# Nanobody substitutions against a mycobacterial FHA domain-containing protein

The target is an FHA domain-containing protein from Mycobacterium, possibly just one domain of it.

Target sequence: MTRAPQPVLTVRTGPVQRTFSAGRDVIVGSDMAADLRIAHPLVGRAHLLLRFEQGNWIAIDNNSPNGIFVDGRRVPLVDIHDGLTVNLARPDGPRVAFEVGHHQGIVGLIPETDRIPAAEPPPPSPPGCR

Starting nanobody, numbered sequentially along the chain: QVQLVETGGGLVQAGGSLRLSCAASGNISSMLLLGWYRQAPGKQRELVAAILIVGSTFYADSVQGRFTISRDNAKNAVYLQMNSLTPEDTAVYFCNARAPTRGASPDEAYYWGQGTQVTVSS

Backbone model:
Amino acid sequence: MTRAPQPVLTVRTGPVQRTFSAGRDVIVGSDMAADLRIAHPLVGRAHLLLRFEQGNWIAIDNNSPNGIFVDGRRVPLVDIHDGLTVNLARPDGPRVAFEVGHHQGIVGLIPETDRIPAAEPPPPSPPGCR
Amino acid sequence: QVQLVETGGGLVQAGGSLRLSCAASGNISSMLLLGWYRQAPGKQRELVAAILIVGSTFYADSVQGRFTISRDNAKNAVYLQMNSLTPEDTAVYFCNARAPTRGASPDEAYYWGQGTQVTVSS
Repeated sequence: MTRAPQPVLTVRTGPVQRTFSAGRDVIVGSDMAADLRIAHPLVGRAHLLLRFEQGNWIAIDNNSPNGIFVDGRRVPLVDIHDGLTVNLARPDGPRVAFEVGHHQGIVGLIPETDRIPAAEPPPPSPPGCR
Repeated sequence: QVQLVETGGGLVQAGGSLRLSCAASGNISSMLLLGWYRQAPGKQRELVAAILIVGSTFYADSVQGRFTISRDNAKNAVYLQMNSLTPEDTAVYFCNARAPTRGASPDEAYYWGQGTQVTVSS
């Protein structure tokens, strides 16, 4: 009686690591109520929102005071791939790293899944965005 | 599949205002990001403004305080109000949407309009 693998996201910041299942939004921030707390003066209370959306995890800047950064560029949203790292608040600010996986529940291992290659949002291309 | 069509571009004098509109062929209320990019000749395309599904907005530093993004879900439209225009705002402006992902590839969830030219004369 095997259920389908459950998508999971492991989030690492410094020595802290937490694994979340798809089912609700995850908040990373400085507030005590955040799902993963980063106690840093430049990090917003609910700085980063993580959402599983139809096969993919997405990181969204949740109206933070200083933004989120990927490879030094401030972005409002980034599609999460296995191994993605973002910085909060500054290009060299607190680092948050992601590991994408699946969990088989009581009967299996969490398999590594095939992923879309590491992505910034694709460059805008008006004709034939392929 | 969503189609986006921009209107409202044109020629305007420096200090003037212009309102861009983007009509979507489908429901925009579920879009993770609705935004405007621009590209000037010889320059990289840049994100100018966006509305995120969480309700927050994003503005490039160069337009903060001068540009306002908004949307009208009933009309399936996104707008960019551009005030205090300078010649440096001259570019082709593109409407963009990041829809909910369908299937395995988030790259297929991005939709672009054809662009509308904005020219700001000094």

All structures and outcomes here were computed by a prediction model, not measured in an assay.

## R98→Y

Predicted affinity fell sharply with R98→Y in CDR3. The arginine had formed salt bridges with target E53 and D79, whereas the mutant had no reliable docking pose. A neutral tyrosine probably could not replace a positive charge beside these acidic residues.

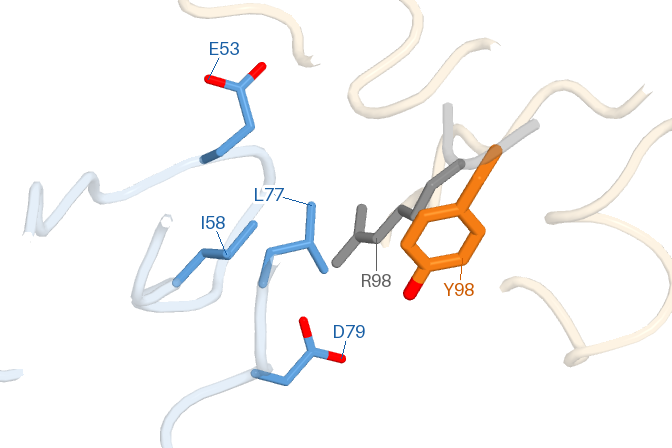
R98→Y near target E53, I58, L77 and D79, with the old side chain gray, the new one orange and target residues blue. The close-ups each come from a single predicted structure, whose polar contacts are dashed; the text counts only contacts that most of the models share.

## G103→E

G103→E, also in CDR3, was predicted to be damaging. Both residues only grazed target Q54, but the binder shifted and its P106 lost contact with target N56. The loop may have needed glycine's backbone freedom.

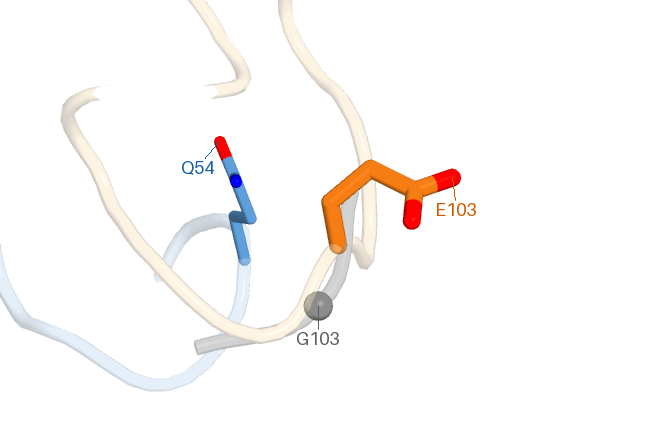
G103→E beside target Q54.

## T101→N

The CDR3 substitution T101→N was predicted to be tolerated. The pose moved, and a side-chain hydrogen bond to target E53 gave way to packing, while the backbone bond to E53 survived. With no gain, the starting design remained the current lead.

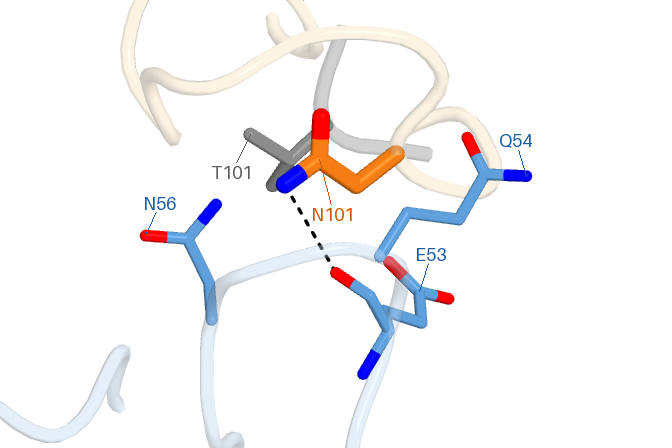
T101→N with target E53, Q54 and N56.

## R102→N

Predicted affinity was essentially unchanged by R102→N in CDR3. Arginine had only brushed target Q54, while asparagine hydrogen-bonded to it through its own backbone. Binder T101 also gained bonds to target N56 and the Q54 backbone. These extra bonds brought no net benefit, and the substitution was not kept.

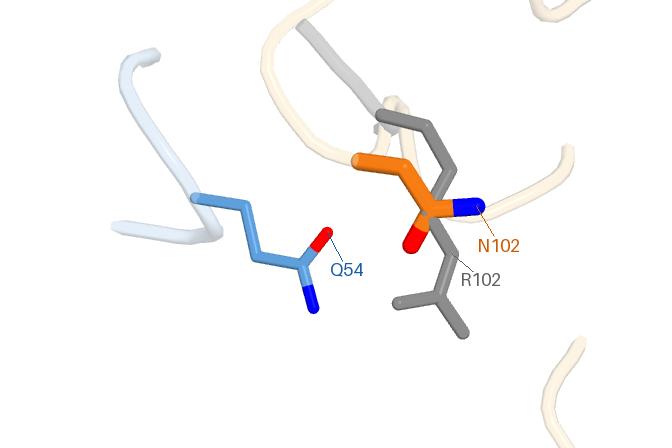
R102→N beside target Q54.

## D107→E

D107→E gave a predicted gain and became the current lead. This CDR3 side chain kept its charge and grew by one methylene, and the pose shifted. Neither residue touched the target consistently, so the contacts do not explain the improvement.

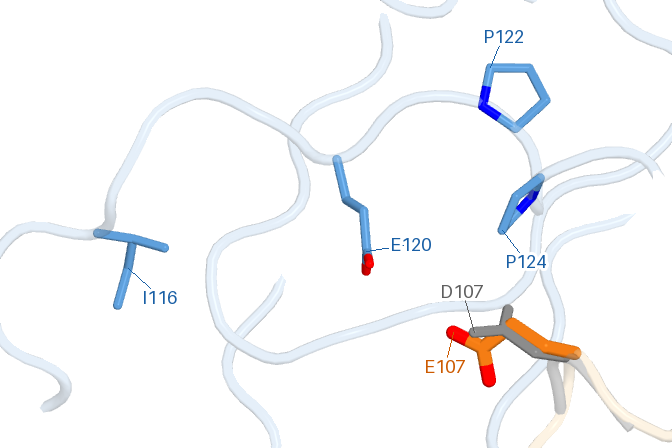
D107→E with target I116, E120, P122 and P124.

## L52→T

Added to that lead, L52→T in CDR2 was predicted to be advantageous and was carried forward. Leucine had rested against target P76, but threonine met target I60 in a shifted pose. Binder L32 gained packing on target I58, and binder S56 gained contact with target N62 and a hydrogen bond to the target's D61 backbone.

In exchange, binder P106 left target N56 and D79, and binder Y110 lost its bond to D79. The smaller side chain plausibly let CDR2 settle closer, outweighing those CDR3 losses.

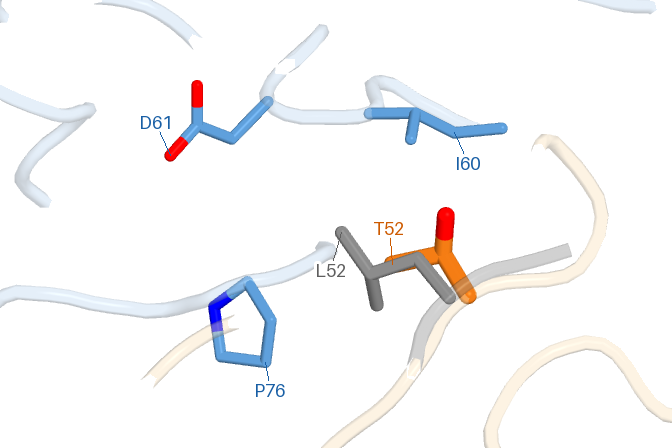
L52→T with target I60, D61 and P76.

## V54→Y

V54→Y in CDR2 produced a large predicted loss. Tyrosine kept valine's packing on target L49 and I60 and added hydrogen bonds to target D25 and R51. As the pose moved, binder R98 and T101 regained interactions with target E53.

However, binder L32 came away from E53, and binder S56 lost its hold on target D61 and N62. The bulky ring probably displaced CDR2, at a cost the new bonds could not repay.

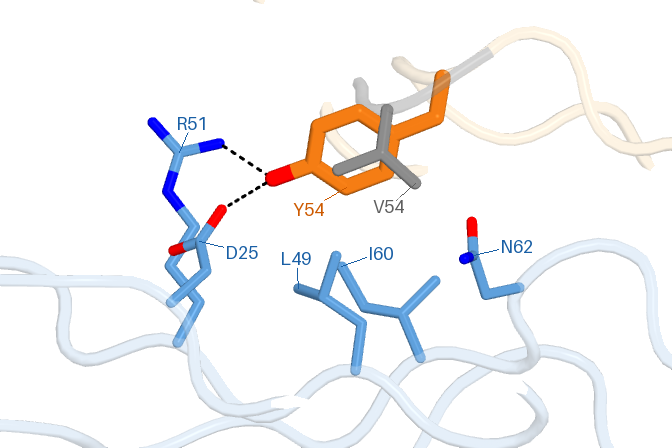
V54→Y with target D25, L49, R51, I60 and N62.

## G103→N

The G103→N mutant was inferior to the current lead by the score. Glycine's faint contact with target N56 disappeared as the pose shifted. Since both an acidic and a neutral replacement fared worse, CDR3 probably needed glycine's flexibility or small size here.

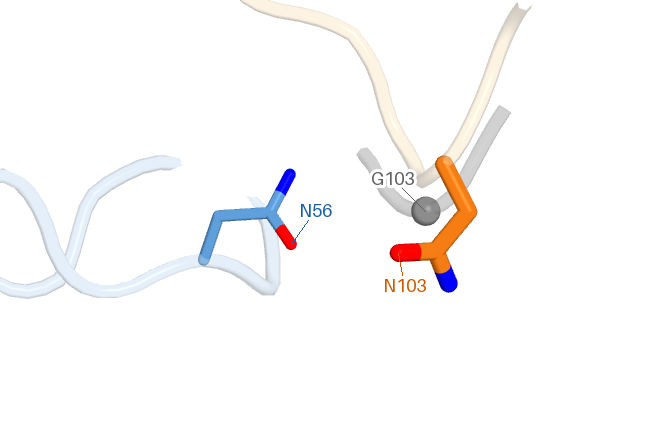
G103→N near target N56.

## T101→P

T101→P was expected to reduce affinity. In the current lead, threonine's side chain hydrogen-bonded to target N56. Proline packed on N56 and bonded through its backbone instead, in an altered pose. Given that asparagine had been tolerated in the starting design, this position may prefer a polar residue that leaves the loop flexible.

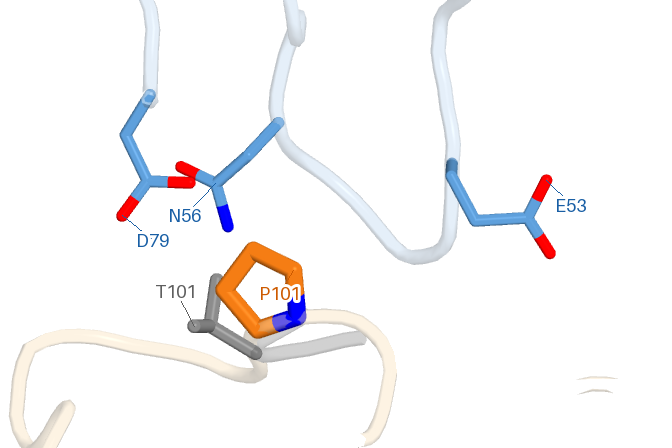
T101→P with target E53, N56 and D79, the old binder laid onto the new pose.

## Y59→S

Y59→S at the end of CDR2 was neutral by the score and was not adopted. Despite a shift in pose, both residues hydrogen-bonded to target R74 through their backbone, which likely made the aromatic ring dispensable for that contact.

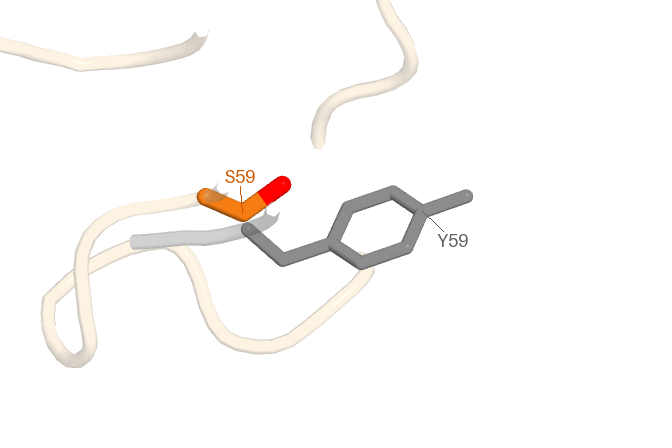
Y59→S, with no target residue close enough to be drawn.

## V54→L

With V54→L, predicted affinity fell. Leucine still packed on target L49 and I60, and the shifted binder regained bonds from R98 and T101 to target E53. Binder S56 traded its contacts with target D61 and N62 for a bond to the N63 backbone, while binder T57 lost its backbone bond to N63.

The disruption around binder S56 resembled that seen with tyrosine. Hydrophobicity alone was apparently insufficient, and valine's branch close to the backbone may have mattered.

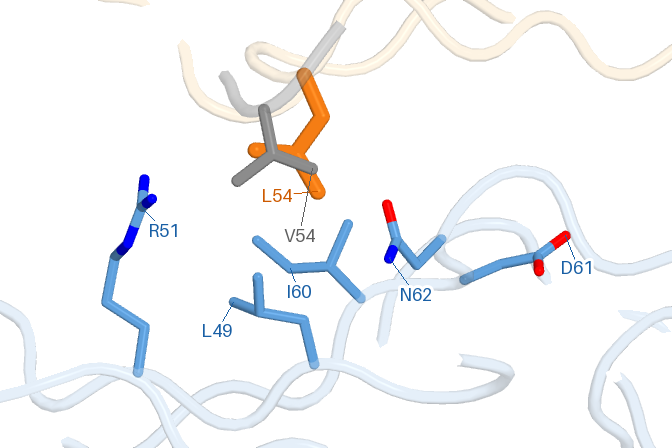
V54→L with target L49, R51, I60, D61 and N62.

## S56→H

S56→H in CDR2 was predicted to be severely damaging. Serine had hydrogen-bonded to the target's D61 backbone while nestling against target N62 and N63. With histidine, the model could not place the binder confidently, suggesting too little room for a ring.

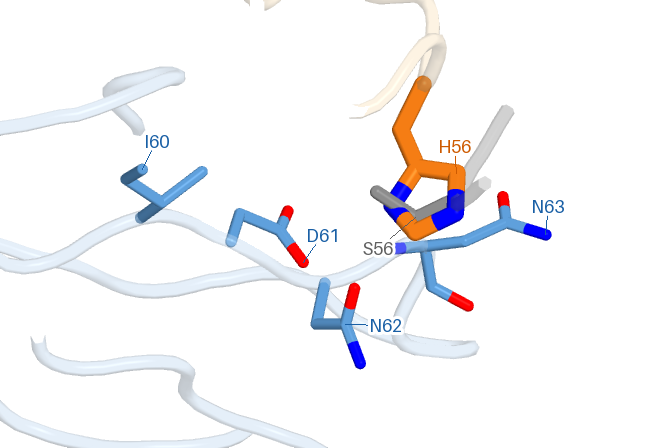
S56→H with target I60, D61, N62 and N63.

## I53→E

The CDR2 mutant I53→E was far inferior by the score. Isoleucine had only skimmed target R51, E53 and I60, whereas glutamate formed a salt bridge with R51. In the new pose, binder S56, P106 and Y110 gained contacts with target N63, N56 and D79, respectively.

Meanwhile, binder V54, S56 and T57 lost contacts with target I60, N62 and N63, respectively. The salt bridge may have pulled CDR2 out of position, and a negative charge near target E53 may also have been unfavorable.

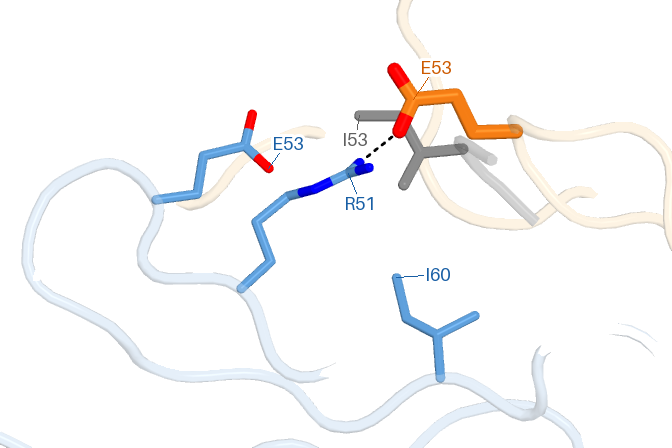
I53→E with target R51, E53 and I60.

## S56→R

Predicted affinity dropped steeply with S56→R. No dependable pose emerged to replace serine's fit against target D61, N62 and N63. A long, flexible side chain fared as poorly as the histidine ring, pointing to size as the likely limit.

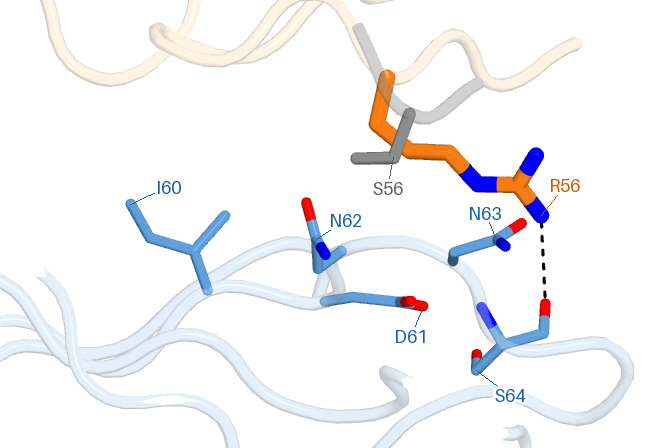
S56→R with target I60, D61, N62, N63 and S64.

## V54→I

V54→I was expected to enhance affinity and became the current lead. Isoleucine retained the packing on target L49 and I60 and also reached target N62. Unlike leucine and tyrosine, it shares valine's β-branching, so it probably filled extra space without unseating the loop.

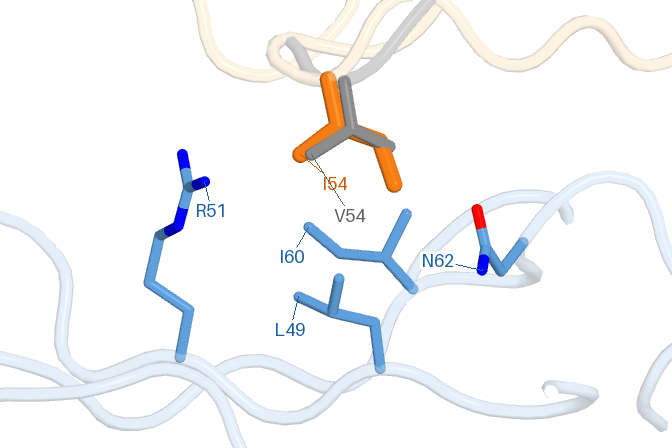
V54→I with target L49, R51, I60 and N62.

## The final design and what the target wants

The best design combined L52→T, V54→I and D107→E. It showed a large predicted gain over the start, with a confidently modelled interface.

Final sequence: QVQLVETGGGLVQAGGSLRLSCAASGNISSMLLLGWYRQAPGKQRELVAAITIIGSTFYADSVQGRFTISRDNAKNAVYLQMNSLTPEDTAVYFCNARAPTRGASPEEAYYWGQGTQVTVSS

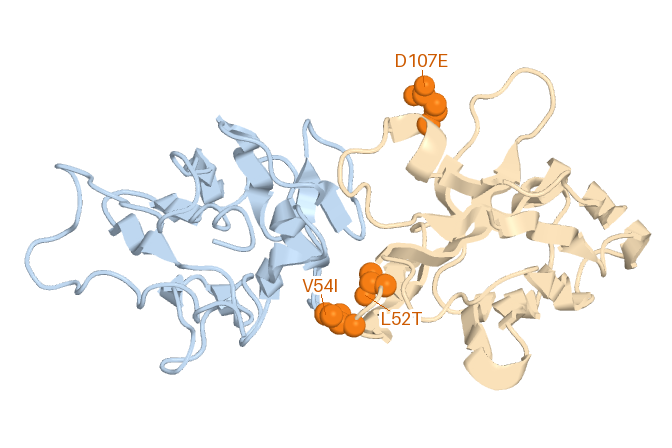
The final complex, with the target pale blue, the binder pale orange and the side chains that differ from the start as orange spheres.

The predictions favor a CDR2 seated closely against target L49 and I60 through N63. On the binder, that means a compact threonine at 52, a β-branched hydrophobe at 54 (preferably isoleucine) and a small serine at 56 to bond with the target backbone. Binder T57 and Y59 add backbone hydrogen bonds to target N63 and R74.

In CDR3, they favor arginine at 98 to pair with target D79, a polar residue at 101 near target N56, and glycine at 103. Glutamate at 107 was preferred for reasons that remain unclear.

Other modelled contacts were never tested by substitution. Binder L32 packed on target E53 and I58, binder L33, L47 and F58 surrounded target P76, and binder D61 formed a salt bridge with target R74.

The predictions argue against losing the binder's charge at 98, adding bulk at 56, or placing glutamate at 53, leucine or tyrosine at 54, or proline at 101. New hydrogen bonds and salt bridges did not pay off when they came at the expense of CDR2's fit.